Mutating a minibinder against a MaoC-like domain

The starting design, a 74-residue minibinder, sits against a MaoC-like domain-containing protein from a Myxococcales bacterium, using mainly its second strand and third helix.

Target: MSKDEFSEEQKVDRYRAVFYAGASGDFNPIHIDPSVGEKAGFGGPILHGLCTAAWMVDAVSRHVGDPRKIKSMRTRFSAPVRLGDRLSFKGTLQQENEDGTQTYGIEAVNQDDEAVLKRSTVTVGDV

Starting design: MTLEEFRKSDALREVAKELMKYVKVKIEGNDIEIKFPPDIRGVDFEPFEGDYKPFSEAIEAIFALISKKYNDFQ

Modelled complex:
Amino acid sequence: MSKDEFSEEQKVDRYRAVFYAGASGDFNPIHIDPSVGEKAGFGGPILHGLCTAAWMVDAVSRHVGDPRKIKSMRTRFSAPVRLGDRLSFKGTLQQENEDGTQTYGIEAVNQDDEAVLKRSTVTVGDV
Amino acid sequence: MTLEEFRKSDALREVAKELMKYVKVKIEGNDIEIKFPPDIRGVDFEPFEGDYKPFSEAIEAIFALISKKYNDFQ
């Protein structure tokens, strides 16, 4: 029996961190200045973790068809996301809860199969 | 980015500001938990229905406001 599941890819375009910095007000040089990311061992700027988390939640919202159905999310930031990375979000329905909500587990990996998010869930329910 | 796209982004951020009044955020180290309000009636998503790209922008706008609030907290 097939399970309720979905998969999406997201490229981290080279301007995304600058756009997110402007939107969020988070101008930490680790996201913007290539030399800071190079010194930290990332080879360049890294994306804001909350932007990656937003994409995870977004993938679920597209799968369920309505962002108003999103009730909660949980994640752990486990590896940096670099400009130019290709992220894969794979979601699987893990539990139908007694209160009528459903919880999806999400695997989020980069092009090297390195987990960028761990322990990730999104719980959805009726509007 | 076009001017129309910018104006839509501003309108979306106003919706997200209203939602932020009720969003609960718990951050411990690298762990994040966000609980969205169980009742978002009164938030107008109608201009975005039937087109999933605006739903993505709504989610990103909310997370950007969460980032801003968290950043101001530090």

All structures and binding effects here are computed predictions, not measurements. The binder's strand pairs backbone to backbone with the target's Lys71, Met73, Thr75 and Phe77. On the helix, binder Phe63 nestles among target Leu50, Ala53, Ala54, Val57 and Met73, while binder Glu60 forms a salt bridge with target Arg16. Mutated residues are always the binder's.

1. The variant has leucine in place of Ile34, arginine in place of Tyr52 and valine in place of Ala64. Ile34 touches target Met73, Tyr52 has no steady partner, and Ala64 meets target Tyr20, Ala23 and Ser24. With these present, the binder's predicted hold stays about the same. Leu34 and Val64 keep that packing, suggesting tolerance for similar nonpolar groups. The starting design stays.

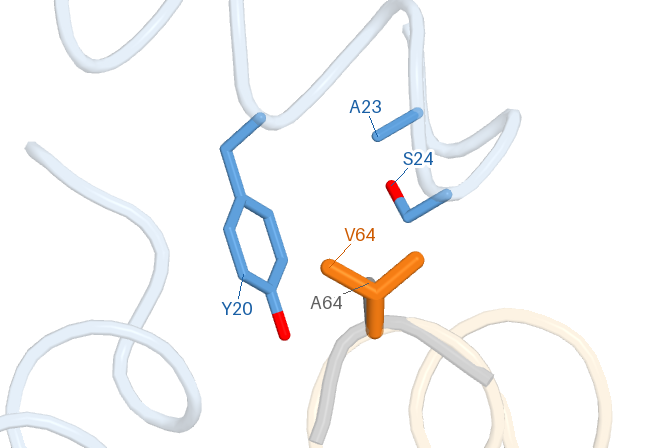
Valine in place of Ala64 near target Tyr20, Ala23 and Ser24, with the old side chain gray, the new one orange and target residues blue. Dashes in these pictures mark polar contacts in a single prediction; the text follows the consensus of the predictions, so the two can differ.

2. Threonine goes in place of Asn30, tyrosine in place of Asp31, and valine in place of both Phe55 and Ser67. The originals contact target Phe77, Arg76, Pro67 and, faintly, the patch around Ser24, respectively. The predicted effect on binding is unfavorable. No reliable pose emerges, leaving the cause uncertain.

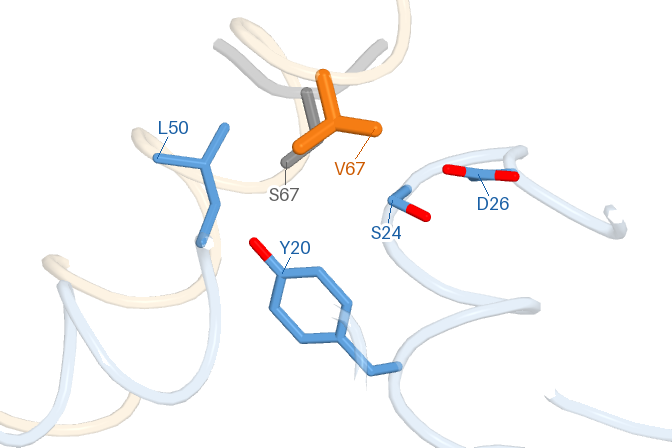
Valine in place of Ser67, with target Tyr20, Ser24, Asp26 and Leu50.

3. Glutamine goes in place of Ser67, which grazes target Tyr20, Ser24 and Leu50, and asparagine in place of Asp72, which has no steady partner. Given these mutations, the variant is expected to surpass the starting design. Gln67 packs against target Ser24, Asp26 and Leu50 and hydrogen-bonds to Asp26, while Asn72 stays unengaged. The longer amide probably reaches where serine cannot. Both mutations carry forward.

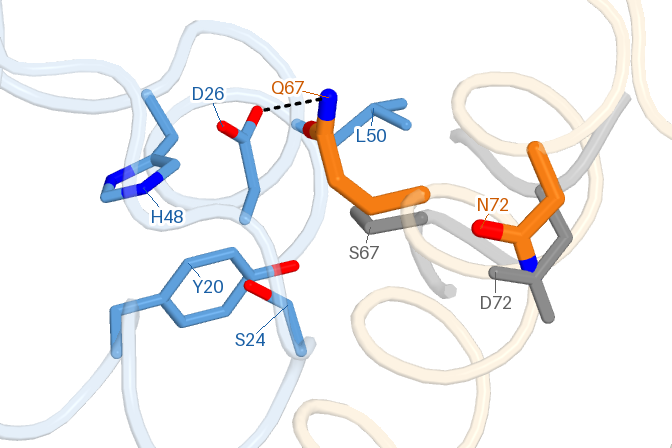
Glutamine in place of Ser67 and asparagine in place of Asp72, with target Tyr20, Ser24, Asp26, His48 and Leu50.

4. Tyrosine goes in place of both Arg7 and Ala61, leucine in place of Ile40, and isoleucine in place of Phe73. None currently has a steady target contact. With these applied, predicted binding is enhanced. Leu40 reaches target Arg68, and Ile73 meets target Leu50 and Phe77. Added nonpolar packing may explain it, though no mutation is isolated. All four carry forward.

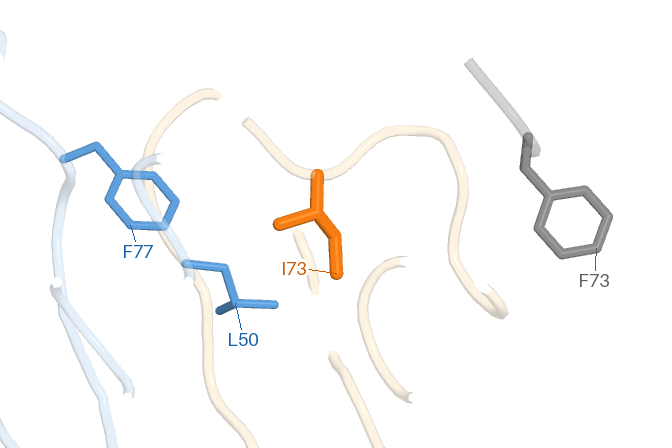
Isoleucine in place of Phe73 near target Leu50 and Phe77, with the old binder overlaid on the new pose.

5. Glutamine goes in place of Phe55, which rests on target Pro67 and Arg68, and serine in place of Gln67, which hydrogen-bonds to target Tyr20 and Asp26. Provided both are present, the hold is predicted to loosen. Gln55 retains only target Pro67, and Ser67 only the bond to target Tyr20. Both losses plausibly contribute, and the variant is dropped.

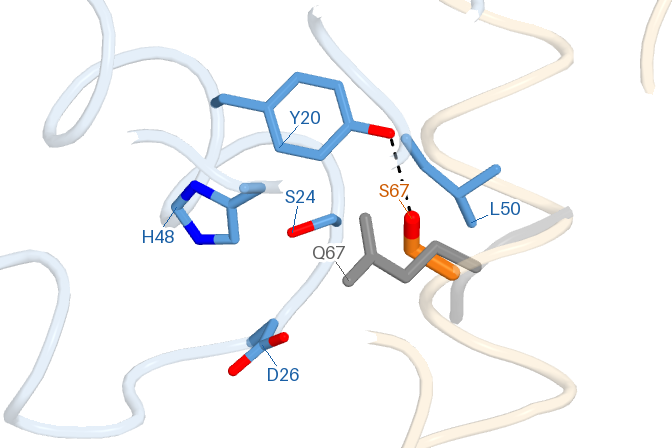
Serine in place of Gln67, with target Tyr20, Ser24, Asp26, His48 and Leu50.

6. Isoleucine goes in place of Leu40, phenylalanine in place of Ile59 and tryptophan in place of Phe63. The originals touch, respectively, target Arg68, Val57 and Asp58, and the pocket around Ala54. The computed effect on binding is strongly unfavorable. Phe59 trades target Asp58 for Ile70, and Trp63 still occupies the pocket, but binder Glu60 loses packing. Two enlarged side chains may crowd the helix's seat.

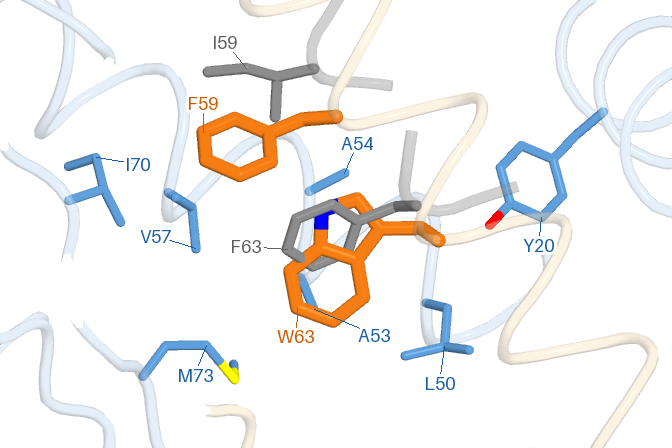
Tryptophan in place of Phe63 and phenylalanine in place of Ile59, with target Leu50, Ala53, Ala54, Val57, Ile70 and Met73.

7. Tyrosine goes in place of both Asp31, beside target Arg76, and Gln67, bonded to target Tyr20 and Asp26. Given this pair, the variant is expected to fall short of the best design so far. The pose shifts: Tyr31 lies along target Arg74, Thr75 and Arg76, while Tyr67 finds no steady partner. A rigid ring may fit poorly where the flexible amide sat.

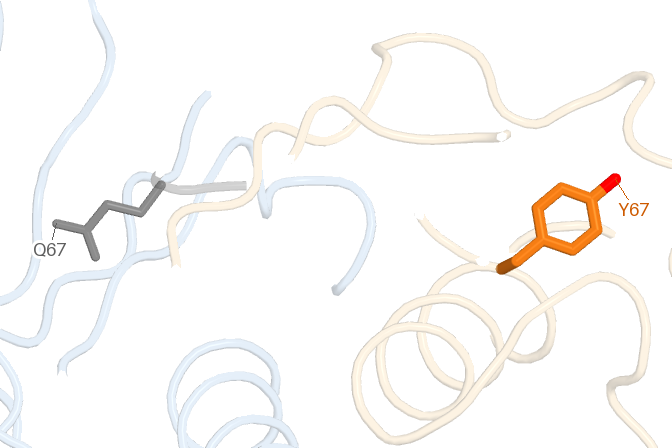
Tyrosine in place of Gln67, with the old binder overlaid on the new pose and no target residue near enough to draw.

8. Isoleucine goes in place of Glu49 and phenylalanine in place of Glu57, neither of which steadily touches the target. With these applied, modelled binding is enhanced. Ile49 stays unengaged, but Phe57 packs on target Arg16, and binder Leu3 and Tyr7 gain target Arg16 and Phe19, respectively. Aromatic rings pair well with arginine, which may help here. Both mutations carry forward.

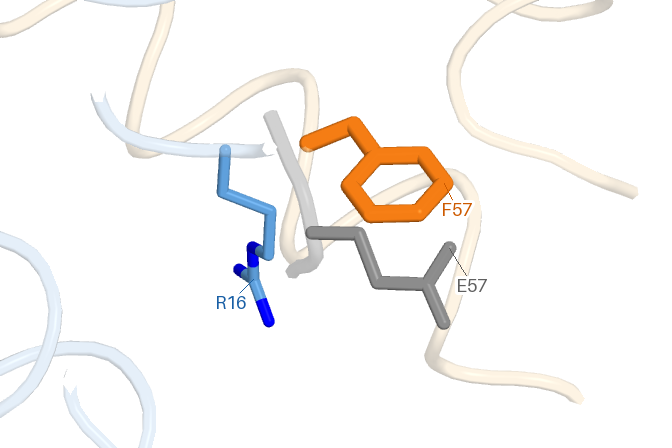
Phenylalanine in place of Glu57 near target Arg16, with the old binder overlaid on the new pose.

9. Asparagine goes in place of Ile32, which packs on target Phe77, and isoleucine in place of Phe36, which covers target Ile70, Lys71 and Ser72. Provided both are present, the predicted hold loosens sharply. The complex cannot be modelled with confidence, so weakened strand anchoring is only a guess.

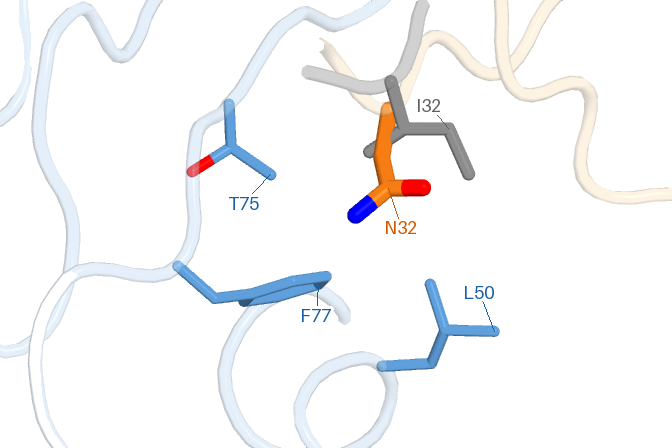
Asparagine in place of Ile32, with target Leu50, Thr75 and Phe77.

10. Methionine goes in place of Leu3, which touches target Tyr15, Arg16 and Phe19, and aspartate in place of Glu60, which bonds to target Arg16 and Trp55. The predicted effect on binding is unfavorable. Met3 keeps only target Phe19. Asp60 loses both bonds and sits near the like charge of target Asp58, probably because it is too short.

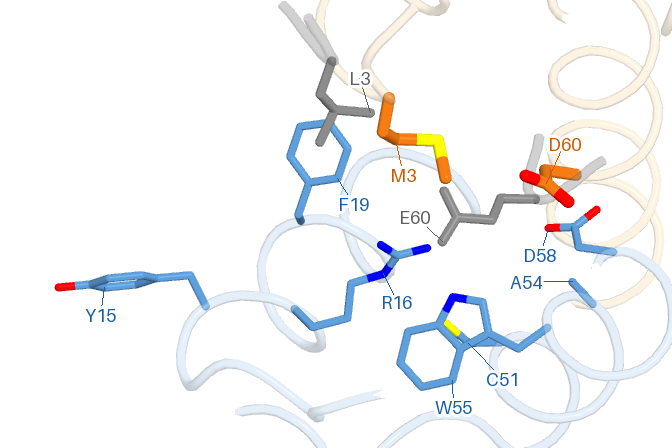
Aspartate in place of Glu60 and methionine in place of Leu3, with target Tyr15, Arg16, Phe19, Trp55 and Asp58.

11. Leucine goes in place of Phe55, threonine in place of Ile59 and lysine in place of Ile73. These touch, respectively, target Pro67, Ala54 and Asp58, and Leu50. Given the three, the variant is expected to trail the best design so far. Leu55 keeps its contact and Thr59 adds a hydrogen bond to target Asp58, but Lys73 disengages. The bond apparently cannot repay the reduced nonpolar coverage.

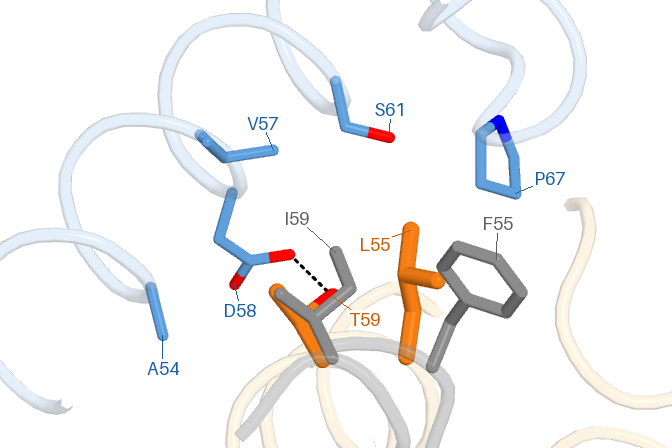
Threonine in place of Ile59 and leucine in place of Phe55, with target Ala54, Val57, Asp58 and Pro67.

12. Threonine goes in place of Arg41, leucine in place of Phe45 and proline in place of Tyr52. Arg41 has no steady partner, Phe45 touches target Arg68, and Tyr52 meets target Arg62, Gly65 and Pro67. With these applied, predicted binding is enhanced. Leu45 keeps its contact and Pro52 retains only target Arg62, while binder Asp39 gains a salt bridge to target Arg68. That bridge may account for the gain. All three carry forward.

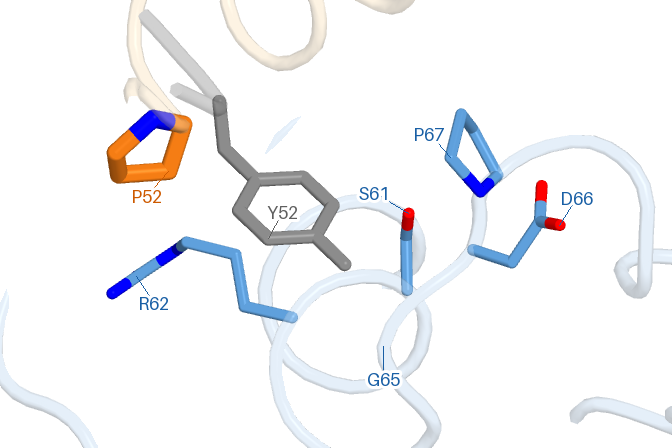
Proline in place of Tyr52, with target Arg62, Gly65 and Pro67.

13. Glycine goes in place of Ile32, on target Phe77, and isoleucine in place of Phe36, on target Ile70, Lys71 and Ser72. Provided both are present, the hold is expected to loosen greatly. Both backbone bonds survive, but packing on target Phe77 and Ser72 vanishes, as does binder Asp39's salt bridge. Strand pairing alone seems insufficient.

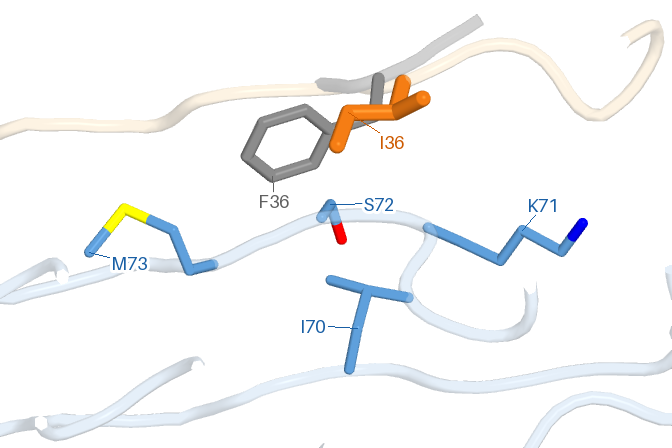
Isoleucine in place of Phe36, with target Ile70, Lys71, Ser72 and Met73.

14. Asparagine in place of Ile32 and isoleucine in place of Phe36 return on the updated design, where the originals still cover target Phe77 and Ile70 through Ser72. The computed effect on binding is strongly unfavorable. Again no dependable pose emerges, so the contacts offer no explanation.

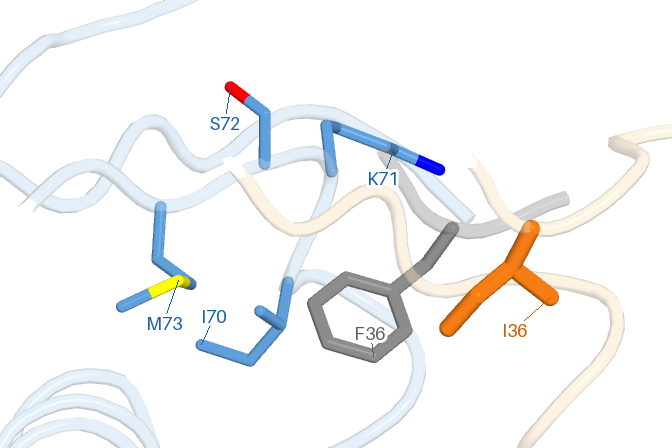
Isoleucine in place of Phe36 near target Ile70, Lys71, Ser72 and Met73, with the variant overlaid on the earlier design's pose.

15. Leucine goes in place of Glu4, phenylalanine in place of Tyr7, glutamate in place of Ser56 and asparagine in place of Ala64. Glu4 and Tyr7 lie by target Phe19, Ser56 hydrogen-bonds to target Asp58, and Ala64 meets target Tyr20, Ala23 and Ser24. Given these, the variant is expected to fall far short of the best design so far. Asn64 keeps its packing, but Leu4 and Phe7 make no steady contact. Glu56 bridges to target Arg62 yet presses on target Asp58. Charge repulsion and the first helix's lost contacts may both matter.

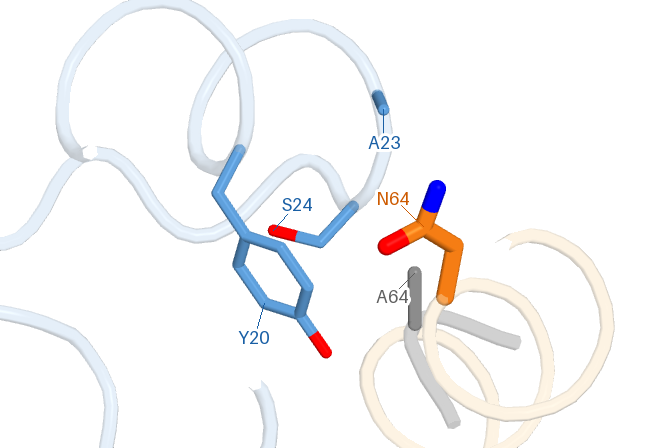
Asparagine in place of Ala64, with target Tyr20, Ala23 and Ser24.

16. Asparagine goes in place of Ile32, on target Phe77, and valine in place of Ile34, on target Met73. With these applied, predicted binding is greatly reduced. Val34 keeps its contacts, but Asn32 loses its packing and binder Asn30 loses its backbone bond to target Phe77. Position 32 likely needs a hydrophobic side chain, although it is never mutated alone.

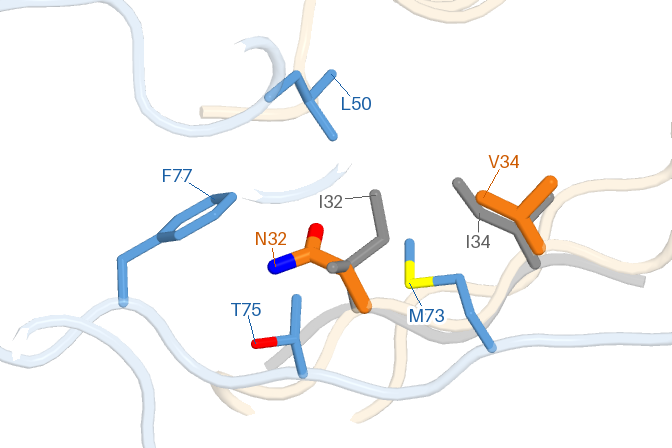
Asparagine in place of Ile32 and valine in place of Ile34, with target Leu50, Met73, Thr75 and Phe77.

17. Isoleucine goes in place of Phe36, on target Ile70, Lys71 and Ser72, and lysine in place of Pro37, which has no steady partner. Provided both are present, the modelled hold loosens. Ile36 retains only target Lys71, Lys37 stays unengaged, and binder Asp39 loses its salt bridge. The ring, the proline or both may help position that loop.

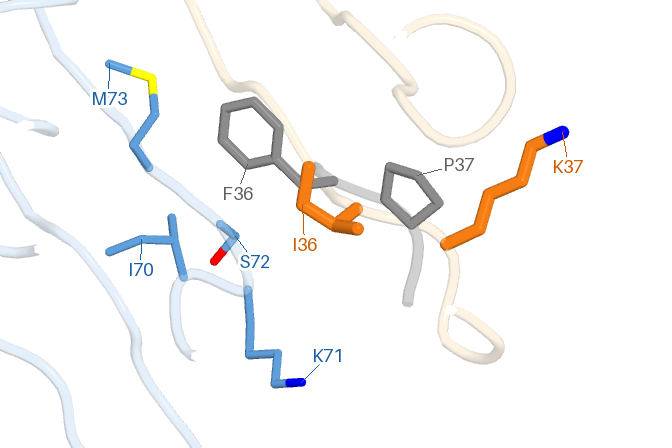
Isoleucine in place of Phe36 and lysine in place of Pro37, with target Ile70, Lys71, Ser72 and Met73.

The overall best is variant 12, which also carries the mutations of variants 3, 4 and 8. It is predicted to bind far better than the starting design, with a confidently modelled interface.

Final design: MTLEEFYKSDALREVAKELMKYVKVKIEGNDIEIKFPPDLTGVDLEPFIGDPKPFSFAIEYIFALIQKKYNNIQ

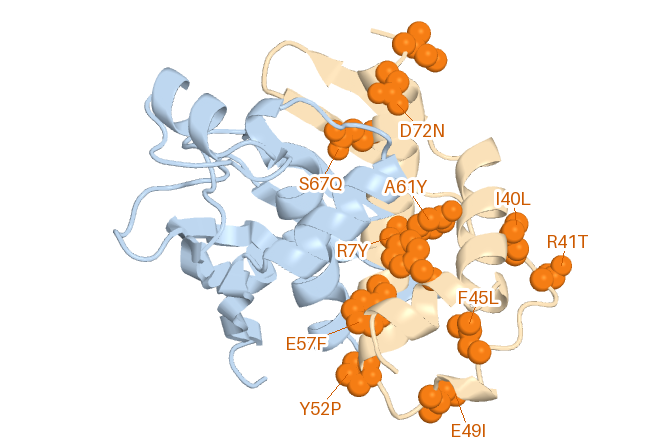
The final complex, with the target pale blue, the binder pale orange and side chains that differ from the start as orange spheres.

Against this target, the predictions favor a strand paired along target Lys71 to Phe77, with hydrophobic side chains at binder positions 32 and 34 and an aromatic ring at 36. On the third helix, they favor Ile59 and Phe63 over the nonpolar patch around target Ala54, Glu60 reaching target Arg16 and Trp55, and Gln67 bonding to target Tyr20 and Asp26. At the edges, binder Leu3, Tyr7 and Phe57 cover target Arg16 and Phe19, while binder Asp31, Glu33 and Asp39 pair with target Arg76, Arg74 and Arg68.

Since the mutations come in groups, the cautions for single binder positions are inferences. The predictions disfavor glycine or asparagine at 32, isoleucine at 36, enlarging 59 and 63 together, a shorter acid at 60, an added acid beside target Asp58, and serine or tyrosine at 67.